Researcher: Which surface does the binder cover? The target is a DUF6036 domain-containing protein from Sulfurihydrogenibium, possibly just one domain of it.

Target sequence: MNDKEKILELLKQFVIEKKEPLELILVGALALPFYDVEFRFTYDLDAEIQQGNIEDLYFYLKSKGFESDLSENVSGWSVISMPSGYRERSQIVYQSDLLTIKILSPEDYIIMKLRRGTTQDIEDALAVAKTKKVKKQDLDVLYEKVLKESIKDTALFNFKKIYALFINELLKRQ

Starting minibinder: QEKEIQLFFLLELFLFFLKVYFSFRKIFKKLLNSDDYSDELQRIIFTIKYKINRIYDKVKEIFAKEILKLEQ

The predicted pose of the binder on its target:
Amino acid sequence: MNDKEKILELLKQFVIEKKEPLELILVGALALPFYDVEFRFTYDLDAEIQQGNIEDLYFYLKSKGFESDLSENVSGWSVISMPSGYRERSQIVYQSDLLTIKILSPEDYIIMKLRRGTTQDIEDALAVAKTKKVKKQDLDVLYEKVLKESIKDTALFNFKKIYALFINELLKRQ
Amino acid sequence: QEKEIQLFFLLELFLFFLKVYFSFRKIFKKLLNSDDYSDELQRIIFTIKYKINRIYDKVKEIFAKEILKLEQ
Repeated sequence: MNDKEKILELLKQFVIEKKEPLELILVGALALPFYDVEFRFTYDLDAEIQQGNIEDLYFYLKSKGFESDLSENVSGWSVISMPSGYRERSQIVYQSDLLTIKILSPEDYIIMKLRRGTTQDIEDALAVAKTKKVKKQDLDVLYEKVLKESIKDTALFNFKKIYALFINELLKRQ
Repeated sequence: QEKEIQLFFLLELFLFFLKVYFSFRKIFKKLLNSDDYSDELQRIIFTIKYKINRIYDKVKEIFAKEILKLEQ
């Protein structure tokens, strides 16, 4: 069973057992298969929950051996805000009566990873940028939104540095 | 001048609030990863974490908006 199918079956089983709707945006490493990025499968599911019982999902995932970060607002996970409109730019990758699975647009995913900007986050962002053929111009639009919409403090200055390093590496690989 | 004092005070209060929140986030992550607690206690701990997250989201939104307005 491939990585997409494992993630789908995990969440399908949840909605079958609970008989309640679940709608979410996958945002962590488990989103990578949906960008056609092959990475080692991880037992760590991070998501923004748009509809569904977060408590039930958390403990279900724990019972299946998963750690998870679940919230109603992924923008709030950092001092650096997500660019406005990121939810509307999200893409459905699976939909049934009770289950809707979304991912961020490739550009929003990259921005999200650069908010923390660890080595692994940058590698994930570069892989998505390569596979989805993300252009600097499209990233710059979202980057400027982040600058306008975030408070000016040390975290924002660090984000600017990480973004510049990422863009240099992105252009170097083209 | 009054705007500069307002900005300084609001920014200091907001940054203090963020420090407290990220400390709680770290603590709750450790508590919820432990297998030592009963299911009932774990659900109570999760409920507390969830409510704190909701309060944080509202406070961050309000404070960030007011700080951004004053920074202009």

Modeller: Its two helices cover a target helix running from I54 to K62, the stretch from S71 to V79, and a patch around I151. Every structure and every gain or loss described here is a computational estimate, not a measurement.

Researcher: The first round makes binder edits R25→Y and I67→K. R25 lies against target W77 and hydrogen-bonds to its backbone, while I67 touches target I151. What happens?

Modeller: The variant is a poorer predicted binder, with no reliable placement on the target. A charge beside nonpolar I151 may be unwelcome, but either edit could be responsible.

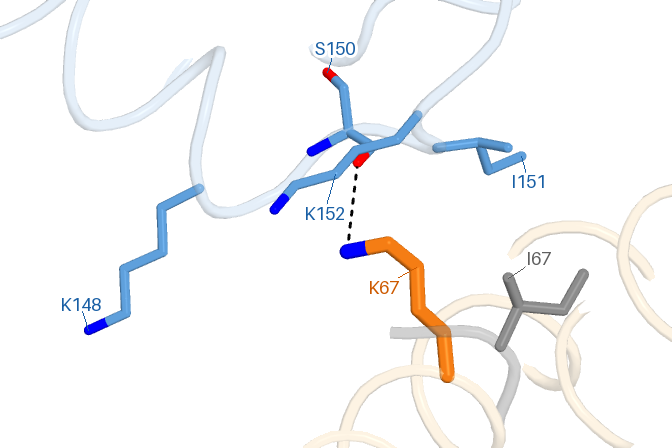
Binder edit I67→K near target I151 and K152, with old side chains gray, new ones orange and target residues blue. Here and below, any dashes link polar atoms that lie close in one sampled model; only those that persist from model to model count as bonds in the text.

Researcher: Next come F46→Y, D57→N, K60→A and E61→A. F46 contacts target I54, E55, Y58 and F59, D57 hydrogen-bonds to target N73, and K60 to the backbone of target S75 and S78. E61 has no steady partner.

Modeller: Together they are expected to hurt. Y46 misses target I54, N57 only grazes the target, and neither alanine engages it. Losing K60's backbone bonds is one plausible cause.

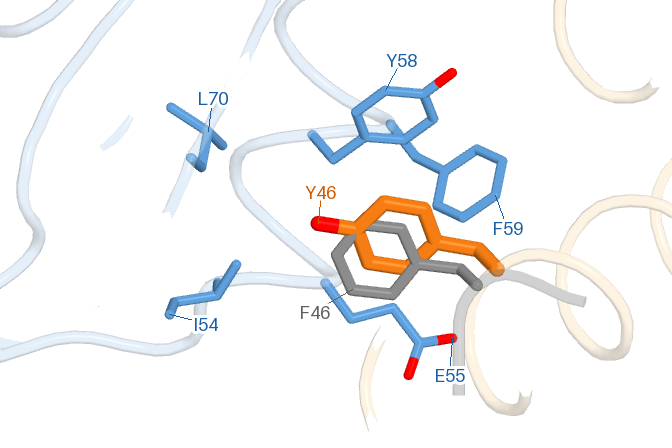
Binder edit F46→Y with target I54, E55, Y58 and F59.

Researcher: What about E71→Q alone? The glutamate forms a salt bridge with target K152.

Modeller: This is expected to be a stronger binder, and it becomes the working design. Q71 still rests against K152 but hydrogen-bonds to its backbone. An exposed salt bridge often contributes little, so the backbone bond may hold this end better.

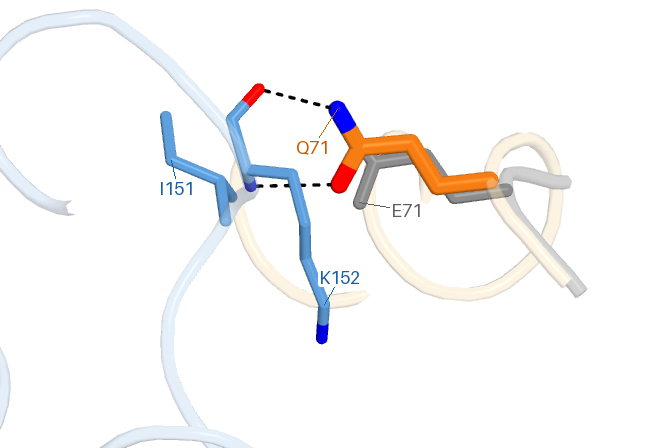
Binder edit E71→Q with target I151 and K152.

Researcher: Now R43→V with I67→W. R43 makes salt bridges to target E55 and D56 and leans on F59; I67 meets target I151.

Modeller: That is a much poorer predicted binder, and its position is uncertain. Valine cannot pair with the acids, and tryptophan may crowd I151.

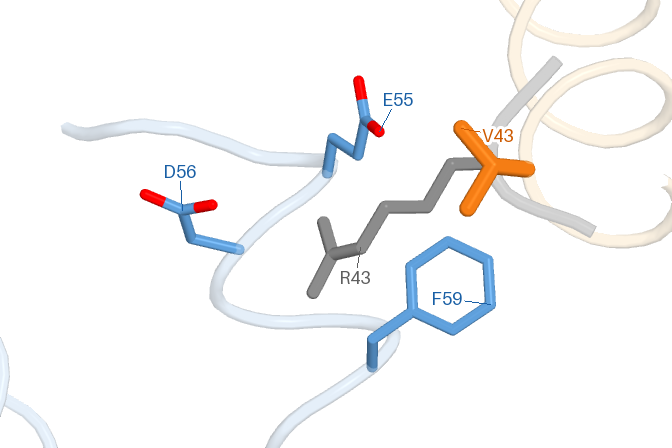
Binder edit R43→V with target E55, D56 and F59.

Researcher: And D57→L with L68→Q? In the working design, D57 brushes target N73 and G76, and L68 lies along target E149, S150 and I151.

Modeller: The pair is expected to hurt. L57 settles against N73 and G76, and Q68 hydrogen-bonds to the target backbone at K148 and E149. Those gains may not repay the loss of leucine's nonpolar packing at 68.

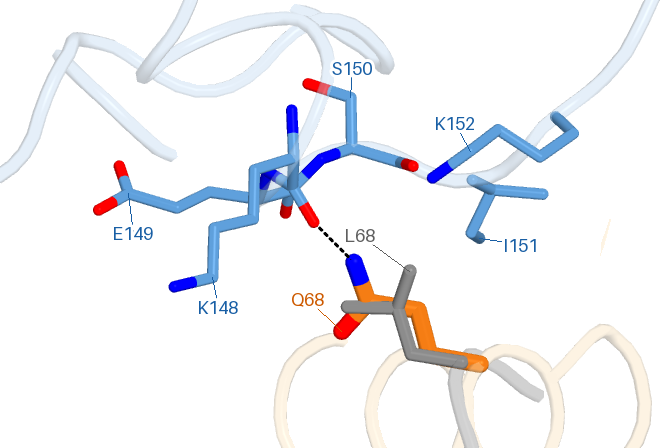
Binder edit L68→Q with target K148 through K152.

Researcher: Y56→L changes a tyrosine that sits against target G76 and hydrogen-bonds to its backbone. How does it fare?

Modeller: It is expected to be a far weaker binder. L56 has no lasting target contact, and contacts shift elsewhere, with binder F14 leaving target I151. Glycine leaves its backbone accessible, and tyrosine's reach and hydroxyl probably make it an anchor there.

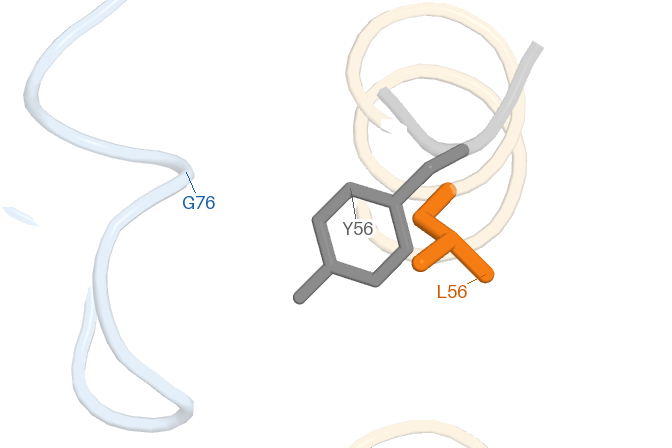
Binder edit Y56→L with target G76.

Researcher: Then F46→Y with Y50→L. F46 contacts target I54, E55, Y58 and F59, while Y50 touches target I54 and hydrogen-bonds to E72.

Modeller: The result is a better predicted binder, and both edits are kept. Y46 retains those partners, L50 touches just I54, and binder T47 gains a hydrogen bond to target E55. The smaller leucine may give Y46 room while still covering nonpolar I54, though neither edit is isolated.

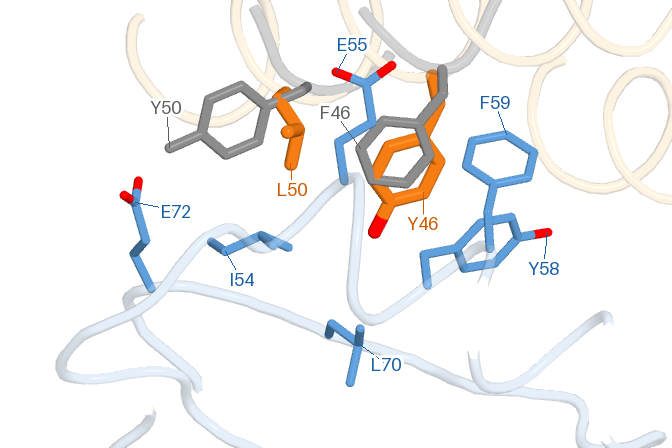
Binder edits F46→Y and Y50→L with target I54, E55, Y58, F59 and E72.

Researcher: Consider Q42→Y, Y46→L, L50→D and D57→S. Q42 touches target F59 and hydrogen-bonds to K62. Y46 spans that same target helix, L50 covers target I54, and D57 bonds to target N73.

Modeller: These are expected to hurt badly. Y42 lies against target Y58, F59 and K62, and S57 keeps the N73 bond. But L46 loses I54 and F59, and D50 holds nothing. Uncovering I54 and putting a charge nearby is a likely cost.

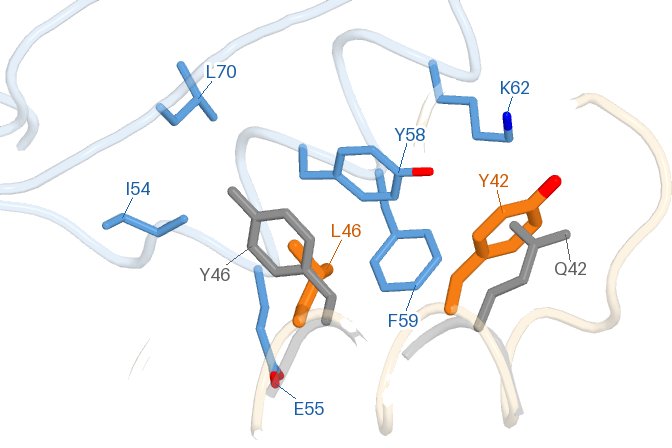
Binder edits Y46→L and Q42→Y with target I54, Y58, F59 and K62.

Researcher: How about L18→F, F22→L, Y46→S and R54→L? L18 touches target V79, F22 target W77, and Y46 the target helix around Y58. R54 pairs with target E72.

Modeller: The design is expected to be a much weaker binder, with no dependable bound arrangement. Removing a broadly contacting ring and a salt bridge together could explain that.

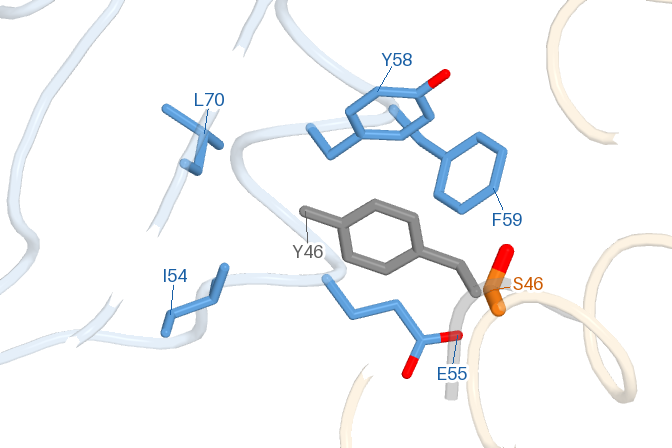
Binder edit Y46→S, laid onto the earlier design's pose, with target I54, E55, Y58 and F59.

Researcher: This round has F14→Y, R25→K, Q42→K and I44→K. F14 touches target I151, R25 now pairs with target D69 and touches W77, and Q42 meets target F59 and K62. I44 has no regular partner.

Modeller: Predicted binding is essentially unchanged, so the working design stays. Y14 keeps I151, and K42 keeps F59 without the K62 bond. K25 and K44 make no steady contact. Binder N33 picks up a hydrogen bond to target K62, perhaps offsetting some losses.

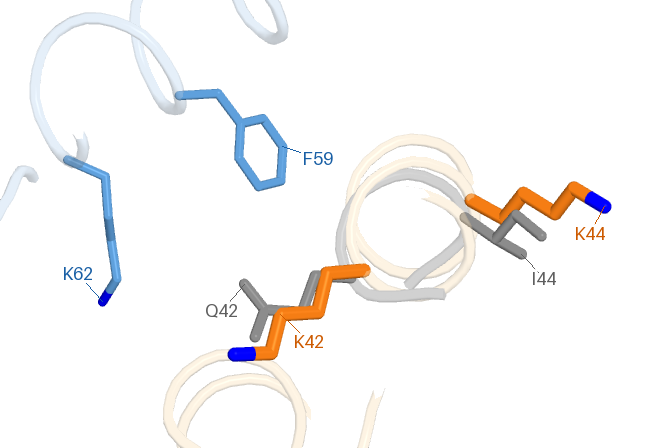
Binder edits Q42→K and I44→K with target F59 and K62.

Researcher: And A64→K by itself? The alanine only skims target I151.

Modeller: It is expected to make no real difference, and is not kept. K64 lies against I151 and hydrogen-bonds to target S81 and the E149 backbone. The cost of immobilizing a flexible lysine may cancel those gains.

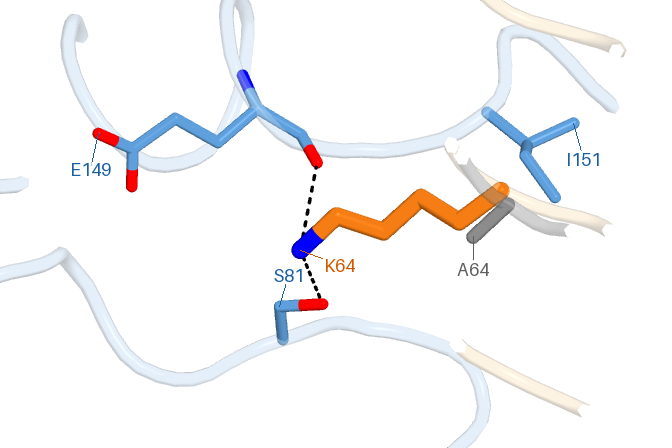
Binder edit A64→K with target S81, E149 and I151.

Researcher: Next are F14→M, at target I151, and L68→Y, where the leucine rests on target E149.

Modeller: This variant is a far poorer predicted binder. M14 still touches I151, but Y68 finds no stable partner. Binder I67 also loses I151, and binder K60 its bond to target S78. The bulkier ring may displace this end of the helix.

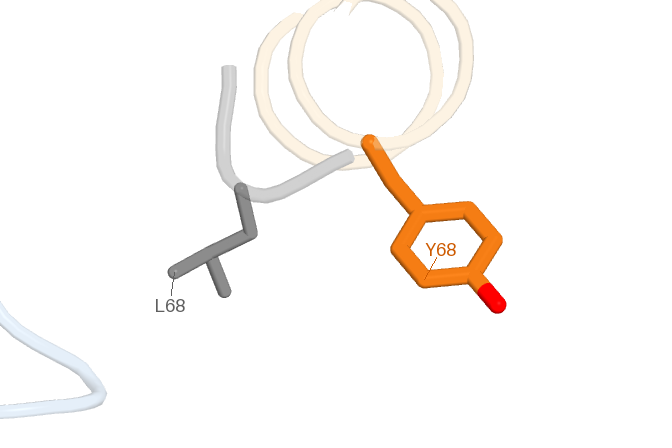
Binder edit L68→Y, with the old binder laid onto the new pose and no target residue near enough to draw.

Researcher: What follows from Y56→L with L68→R? Y56 bonds to the backbone of target G76, and L68 touches target E149.

Modeller: They are expected to hurt greatly. L56 again loses contact, and R68 scarcely reaches E149 despite its opposite charge. Y56→L is very costly alone, so the arginine's share is unclear.

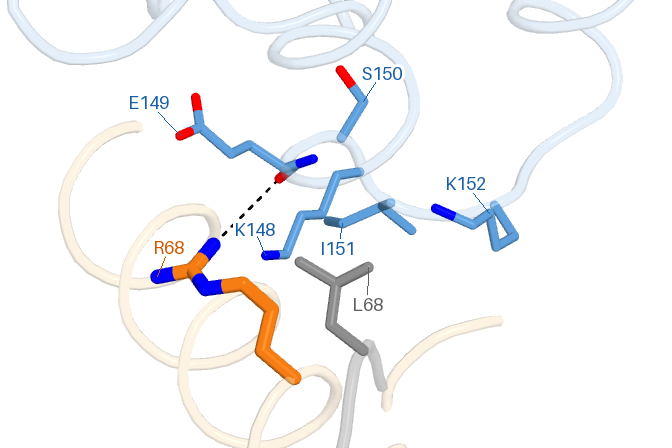
Binder edit L68→R with target K148 through K152.

Researcher: Take R43→W and Q71→M. R43 pairs with target E55 and D56 and touches F59; Q71 bonds to the backbone of target K152.

Modeller: That is expected to be a far weaker binder, without a trustworthy placement. Neither replacement can reproduce the original polar contacts, which probably matters.

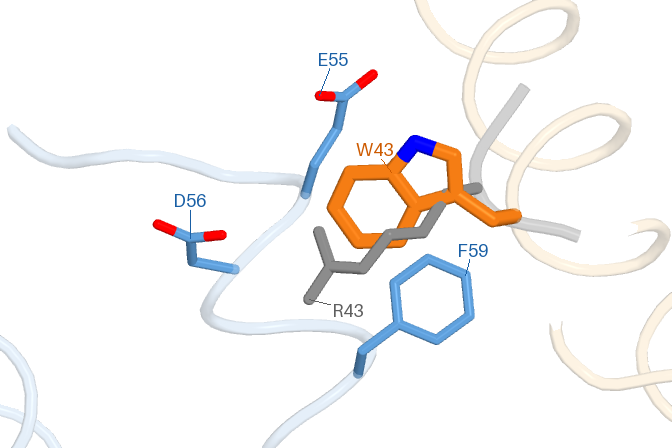
Binder edit R43→W with target E55, D56 and F59.

Researcher: Now R25→K, N53→Q, D57→N and A64→K. R25 engages target D69 and W77, N53 has no steady partner, D57 bonds to target N73, and A64 skims target I151.

Modeller: The combination is a better predicted binder and is carried forward. Q53 hydrogen-bonds to target S71, and K64 bonds to target S81 and touches I151. K25 and N57 make only glancing contacts. Glutamine's extra reach may contribute, since A64→K alone is neutral, but the credit cannot be divided.

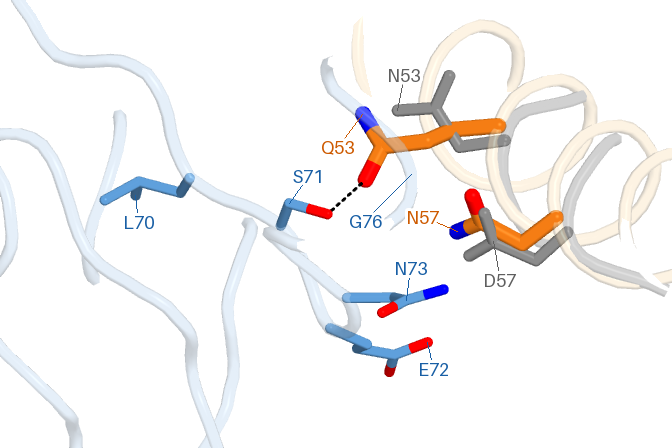
Binder edits D57→N and N53→Q with target S71, E72, N73 and G76.

Researcher: Which design comes out best overall?

Modeller: That last one, carrying R25→K, F46→Y, Y50→L, N53→Q, D57→N, A64→K and E71→Q. It is a far better predicted binder than the start, with a confidently modelled interface.

Final sequence: QEKEIQLFFLLELFLFFLKVYFSFKKIFKKLLNSDDYSDELQRIIYTIKLKIQRIYNKVKEIFKKEILKLQQ

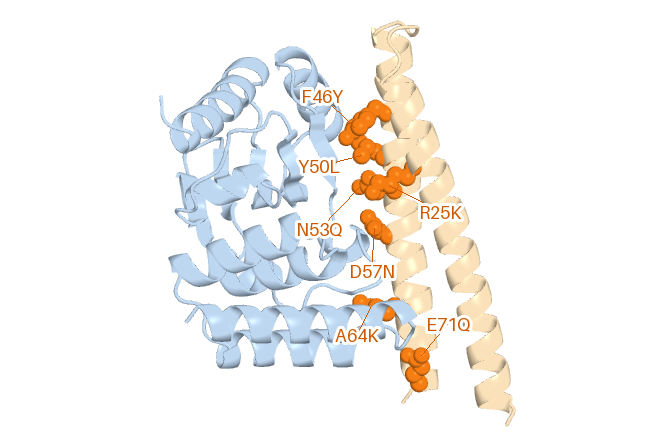
The whole final complex, with the target pale blue, the binder pale orange and side chains that differ from the start as orange spheres.

Researcher: So what does this target want from a binder?

Modeller: Against the target helix, the predictions favor an aromatic ring at binder position 46, leucine at 50 covering target I54, and arginine at 43 facing target E55 and D56. Along the middle stretch, they favor Y56 and K60 bonding to the target backbone at G76 and S78, R54 pairing with target E72, and Q53 reaching target S71. Around target I151, they favor aliphatic I67 and L68, with Q71 bonding to the K152 backbone.

They disfavor leucine at binder 56, shrinking 46, an acid at 50, removing the charge at 43, and bulky or polar replacements at 67 and 68. Only the preferences at 56 and 71 rest on single edits, so the others are more tentative.